The target was the peptide methionine sulfoxide reductase MsrB from Pseudomonadota.

Target sequence: MSILDYFRPNTPPDAEAGERPLRSESGFDLTPPDADERRRLEADLSAEERRVLLQHGTEAPFCGGLLGNKEDGVYCCRECGLPLFRAQTKFESGTGWPSFYAPIDEAHVLAVKDTSYGMVRVETRCARCDSHQGHVFPDGPPPTRLRYCINSVSLEFVADGEALRDPLGRADQTALLSGSI

Starting minibinder: PLAEILRALFERLFGPDPDISLRVEGDTATVTADGETFRVPVSQALDWLLNVKDTPGPREALIRWLRYARERQ

Here is the predicted structure of the unmutated complex.
Amino acid sequence: MSILDYFRPNTPPDAEAGERPLRSESGFDLTPPDADERRRLEADLSAEERRVLLQHGTEAPFCGGLLGNKEDGVYCCRECGLPLFRAQTKFESGTGWPSFYAPIDEAHVLAVKDTSYGMVRVETRCARCDSHQGHVFPDGPPPTRLRYCINSVSLEFVADGEALRDPLGRADQTALLSGSI
Amino acid sequence: PLAEILRALFERLFGPDPDISLRVEGDTATVTADGETFRVPVSQALDWLLNVKDTPGPREALIRWLRYARERQ
């Protein structure tokens, strides 16, 4: 089931909610952080990062530090370091937030449907640590026609040629290099 | 129904401000800000405003987004 199916009537909220994989096809360990790991990751977050990642806030539009970033590299979850988007999928949407038309691996993001306002909205979360990233919309460009509208505060950019931070010690850099099969 | 939600949200975010207003006709939202007029679909305006509903000072960002949206139409 594709993300676009969330925007059709009568899509059940649990249709794709089965057991989360513990390892992505690209080779990343997706096991959720345990309580000690979470405490350590959260200790590194600013107040604004906590408001967005942990409390589902949204950064002010046009204010995010990654909005205008054009460098080649990978956009990772700011909390747990999981790669979420490649620079190649970033596009200018004019909305005021970083926008991507596809994740680096579909298993690295979660979709959470919300119909509270008489329309379908779909929250995007990091699949490993469950942190809030933003929302996905069906108004994006080809090839996916999706727009992942993501808070800069929820992301950490890692330029090509730099190593992933891997704060959980999960061999993320090795997985990134090996996933090119 | 989407129009009523949009009007309520717009009023909450921008309140009584003589230099910014909203009119909804069918599925088209007309926003007038500082003498400049924009027309966007009601659903698109509501989606954008829902993203800013809890942020401070969305007025300048709204105008900036509306200019961008108009140029792509």

All structures and binding outcomes here were predicted by a model, and none was measured experimentally.

## Mutant 1

Q44→R, in the binder's helix 2, lowered computed binding. Q44 had no consistent partner, whereas the arginine formed a salt bridge with target D139 but also sat near target R147. Repulsion between the positive charges may have outweighed the bridge, and some packing against target P61, F62 and W97 was lost elsewhere. The starting design remained the current lead.

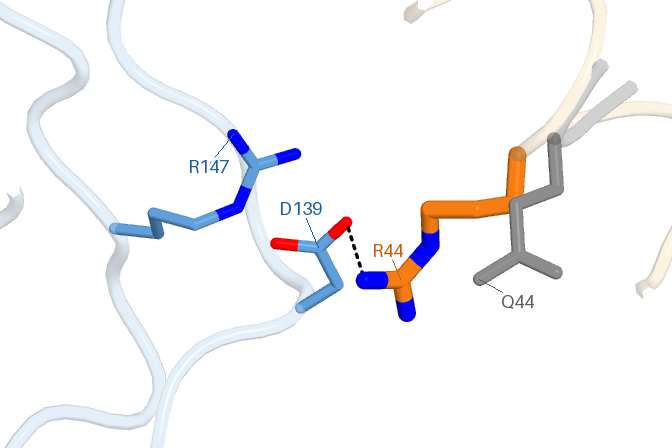
Q44→R, with the old side chain in gray, the new one in orange, and target D139 and R147 in blue. Throughout, dashed lines are the polar contacts of just the one model drawn; only those that persist from model to model count as bonds in the text.

## Mutant 2

With W48→L in helix 2 and R64→L and Y68→N in helix 3, computed binding fell sharply. Binder W48 had rested against target P61, T95 and W97 and hydrogen-bonded to the T95 backbone, while R64 had met target F62 and Y68 had covered target E92 to G94. The mutant could not be placed reliably. Leucine's side chain cannot make that hydrogen bond, one possible cause among the three changes.

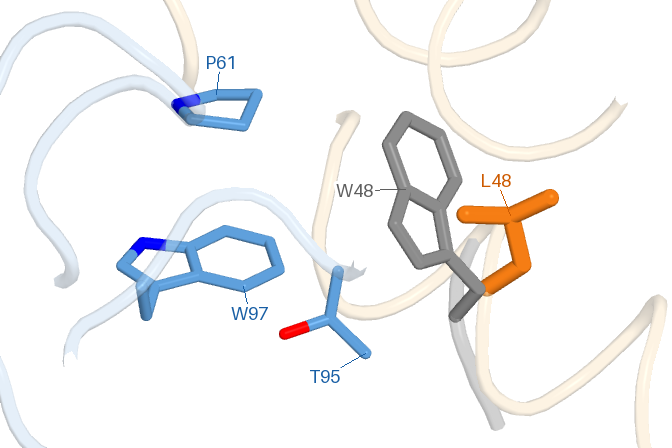
W48→L laid onto the earlier pose, beside target P61, T95 and W97.

## Mutant 3

N51→Y in helix 2 sent computed binding far down. The asparagine had lain against target W97 and hydrogen-bonded to target R121. No dependable arrangement emerged with tyrosine, suggesting that its ring was too large for this spot.

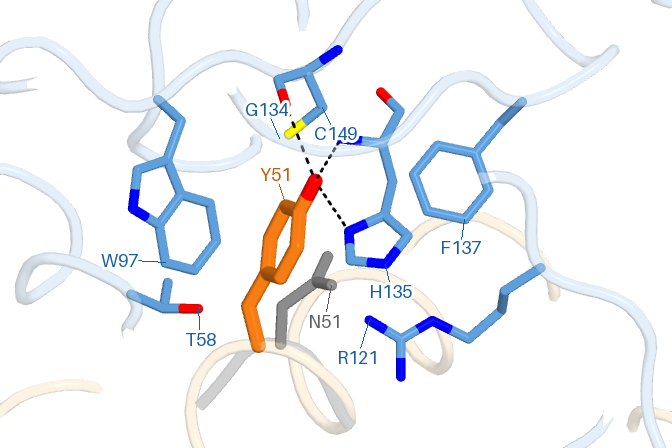
N51→Y among target residues including T58, W97, R121 and F137.

## Mutant 4

Combining L50→R in helix 2 with A61→I and R64→V in helix 3 brought a steep drop in computed binding. Binder L50 had touched target Y117 and R121, A61 had faced target P61 and F62, and R64 had shared F62. The new placement was uncertain. A positive charge beside target R121 or extra bulk at binder position 61 could have been responsible.

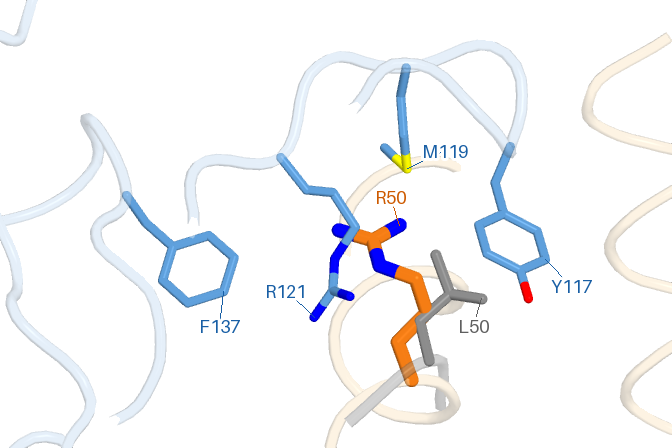
L50→R overlaid on the earlier pose, with target Y117, M119, R121 and F137.

## Mutant 5

Y68→A in helix 3 left computed binding about level. Tyrosine had spanned target E92, S93 and G94; alanine reached only G94, while binder R72 gained a hydrogen bond to the E92 backbone. Either the ring contributed little or the new bond compensated. The substitution was not kept.

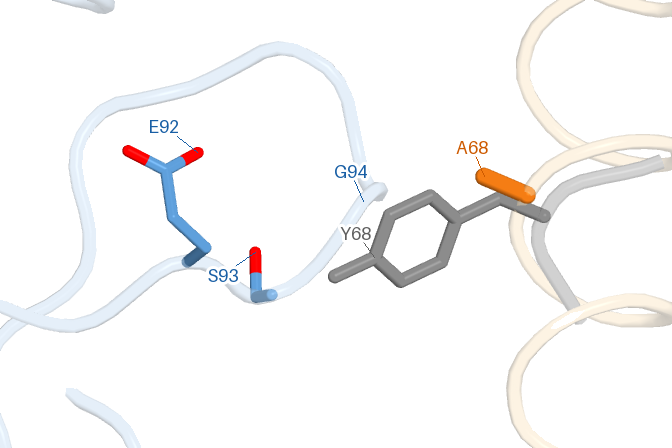
Y68→A beside target E92, S93 and G94.

## Mutant 6

After A61→G in helix 3, computed binding went up. Alanine had pressed against target P61 and F62, which glycine only grazed. Binder N51 and T55 gained hydrogen bonds with target T58, although Y68 lost touch with target E92. Removing the methyl group may have let the binder settle better against the loop carrying T58. This mutant became the current lead.

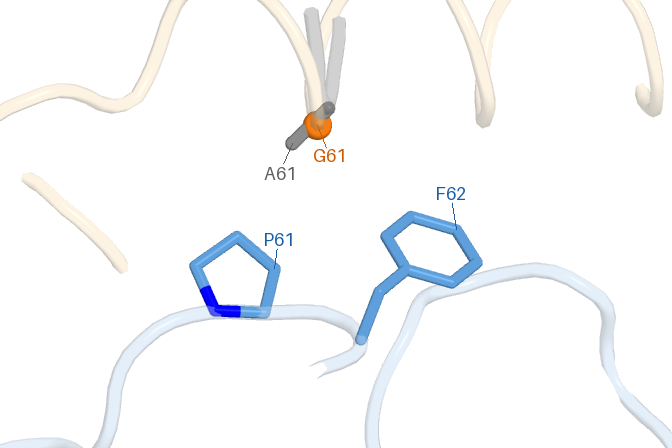
A61→G next to target P61 and F62.

## Mutant 7

Three helix 2 substitutions, L46→M, D47→H and N51→G, together raised computed binding. Methionine kept leucine's contact with target M119. Histidine still lay against target M119 and F137 but gave up the salt bridge that aspartate made with target R121 in the current lead. Glycine merely brushed target T58 and W97, and the hydrogen bonds from binder positions 51 and 55 disappeared, while Y68 regained target E92.

These contacts, mostly losses, did not explain the gain, and no single substitution could be credited. All three were carried forward with G61.

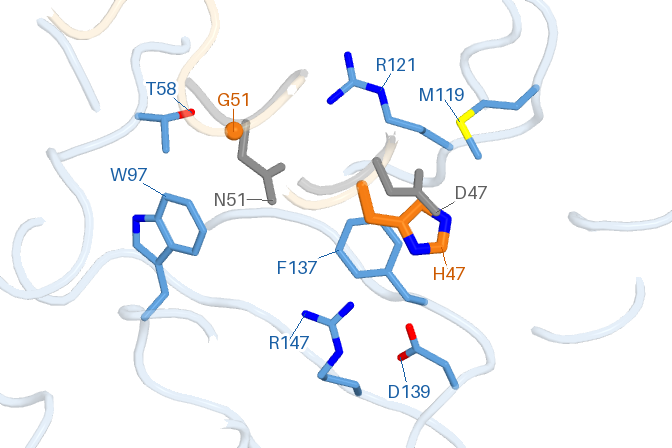
D47→H and N51→G with target residues including W97, M119, R121 and F137.

## Mutant 8

S43→F in helix 2 cut computed binding heavily. Serine had scarcely reached target M119, and phenylalanine made fuller contact with it. That added packing did not account for the decline, though the ring may have been hard to accommodate.

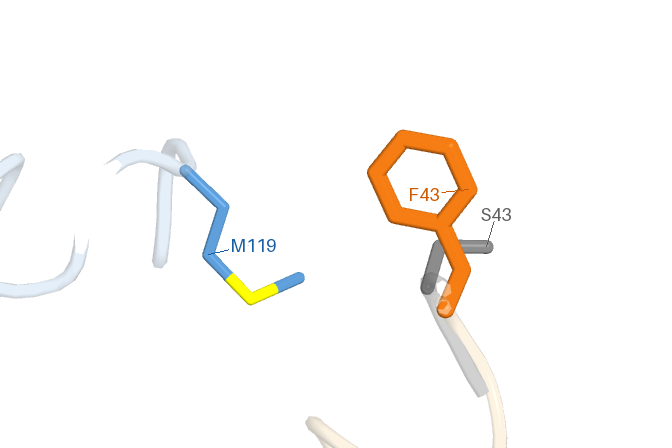
S43→F near target M119.

## Mutant 9

When H47→N and L50→A in helix 2 were joined by W65→F in helix 3, computed binding went far down. The binder shifted, and N47 lost histidine's hold on target M119 and F137. A50 traded packing against target Y117 and R121 for contact with M119 and a backbone hydrogen bond to R121. F65 touched target P61, F62 and W97 as well as T95, tryptophan's partner. The smaller helix 2 side chains may have loosened an anchor that the new contacts could not replace.

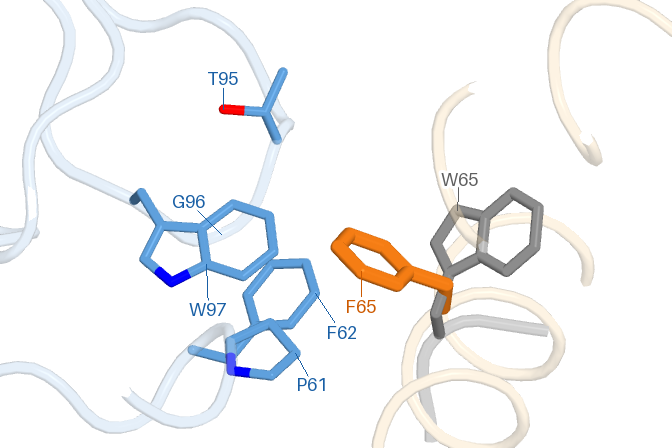
W65→F with the old binder laid onto the new pose, near target P61, F62, T95 and W97.

## Mutant 10

L50→F, R64→W and Y68→F produced a large fall in computed binding. The original residues had met target Y117 and R121, F62, and E92 to G94, respectively. The mutant had no trustworthy placement, so crowding by the new rings at binder positions 50 and 64 was only a guess.

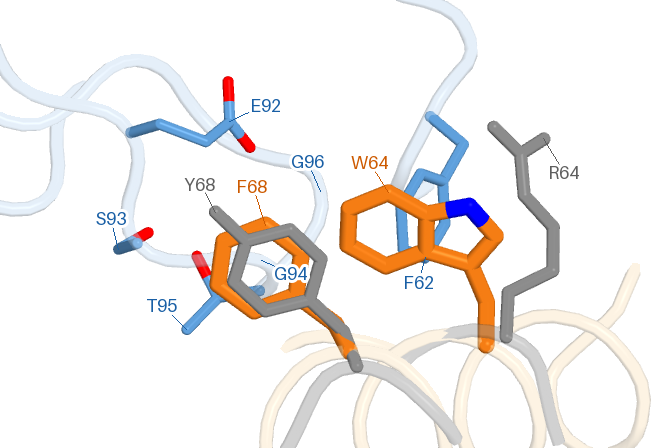
R64→W and Y68→F superimposed on the earlier pose, by target F62 and E92 to G96.

## Mutant 11

With H47→Y, G61→W and W65→F, computed binding dropped steeply. Y47 added target W97 and R121 to histidine's contacts. W61 leaned on target P61 and hydrogen-bonded to its backbone, where glycine had only skimmed neighbouring F62, and position 65 switched from target T95 to F62. The binder moved, however, separating its L50, V52 and T55 from target R121, W97 and A60, respectively. Bulk at binder position 61 may have forced the move, but it was not tested alone.

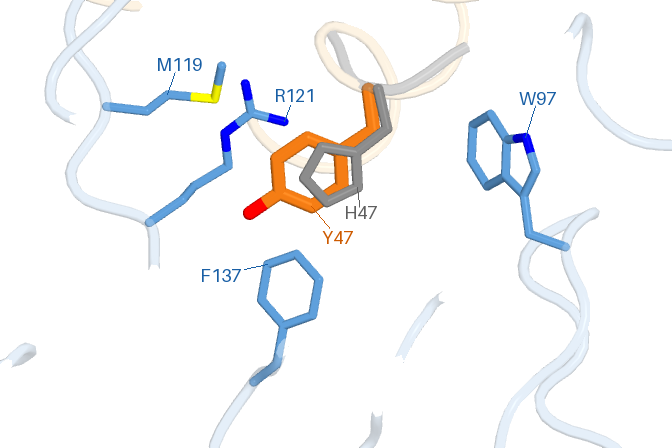
H47→Y with the old binder laid onto the new pose, among target W97, M119, R121 and F137.

## Mutant 12

R64→Y, W65→Q and Y68→W, all in helix 3, took computed binding far below the current lead. These positions had contacted target F62, T95 and E92 to G94, and the mutant found no convincing fit. Replacing the broad ring of W65 with a polar side chain may have removed support, or the new rings may have fitted poorly.

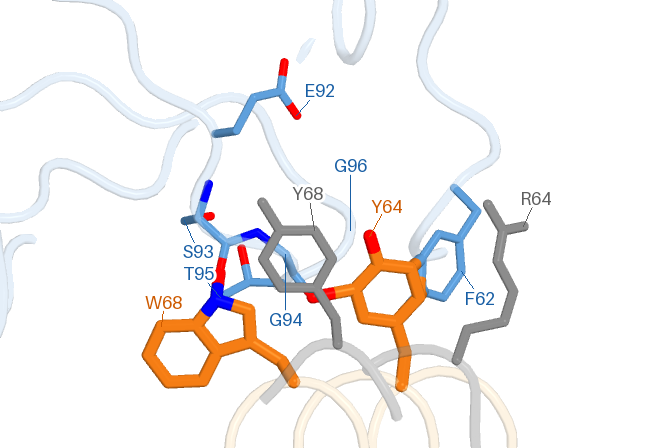
Y68→W and R64→Y alongside target F62 and E92 to G96.

## Mutant 13

For M46→K, W48→K and R64→M, the result was much lower computed binding. M46 had lain against target M119, W48 among target P61, T95 and W97, and R64 on target F62. Where the mutant sat was unclear. Burying charged lysines against largely nonpolar surfaces was a likely cost.

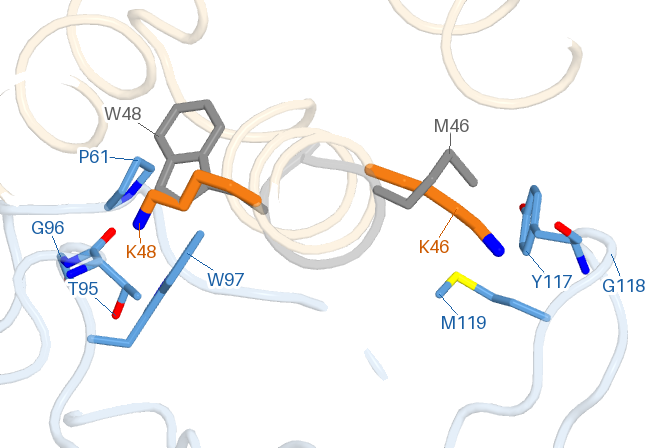
W48→K and M46→K laid onto the earlier pose, with target residues including P61, T95, W97 and M119.

## Mutant 14

H47→D, W48→H and G51→E drove computed binding sharply down. H47 had contacted target M119 and F137, W48 had sat among target P61, T95 and W97, and G51 had brushed W97; the new contacts could not be assigned reliably. Aspartate had been tolerated at position 47 earlier, so the smaller ring at 48 and the larger, charged residue at 51 seemed likelier causes.

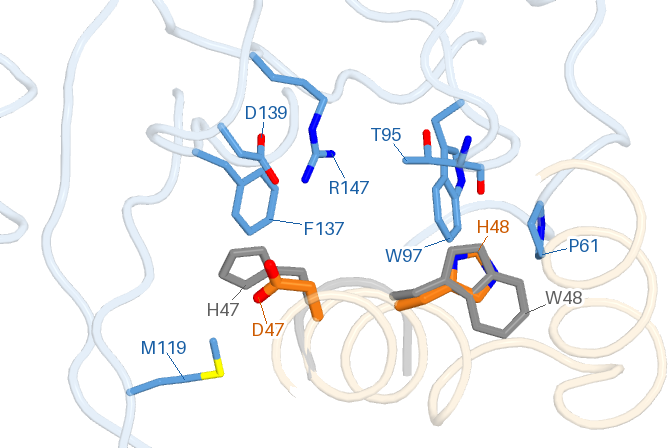
H47→D and W48→H near target residues including P61, T95, W97, M119 and F137.

## Mutant 15

L2→F in helix 1 moved computed binding down. Both side chains touched target M119, so the contacts offered no explanation. The current lead was retained.

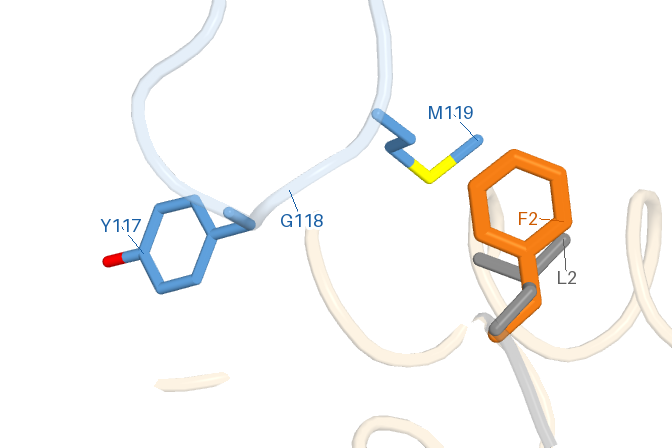
L2→F beside target Y117, G118 and M119.

## Final design

The best design was mutant 7, carrying L46→M, D47→H, N51→G and A61→G. Its computed binding was far above that of the start, and its interface was predicted with confidence.

Final sequence: PLAEILRALFERLFGPDPDISLRVEGDTATVTADGETFRVPVSQAMHWLLGVKDTPGPREGLIRWLRYARERQ

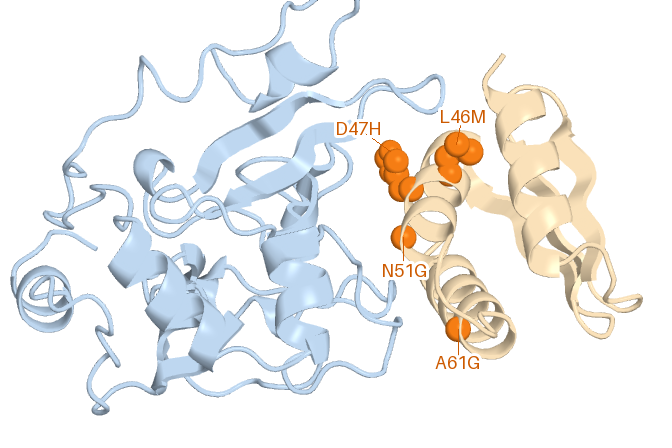
The final complex, with the target in pale blue, the binder in pale orange and the side chains that differ from the start as orange spheres.

## What the predictions favored

The predictions favored a largely nonpolar helix 2 face. Binder W48 lay against target P61, T95 and W97 and hydrogen-bonded to the T95 backbone, with V52 alongside. Binder L2, M46 and H47 gathered around target M119, H47 also reached target F137, and L50 met target Y117 and R121. In helix 3, R64 covered target F62 and W65 touched target T95, while the Y68 ring appeared dispensable in the starting design. Every mutant replacing W48, L50, R64 or W65 fared much worse, though none of those substitutions was isolated.

Small residues were preferred facing the target's T58 to F62 loop: glycine helped on its own at binder position 61 and was part of a favorable combination at 51. The predictions argued against large rings at binder positions 2, 43 and 51, against arginine at 44 near target R147 and, less directly, against bulk at 61 or lysine at 46 and 48.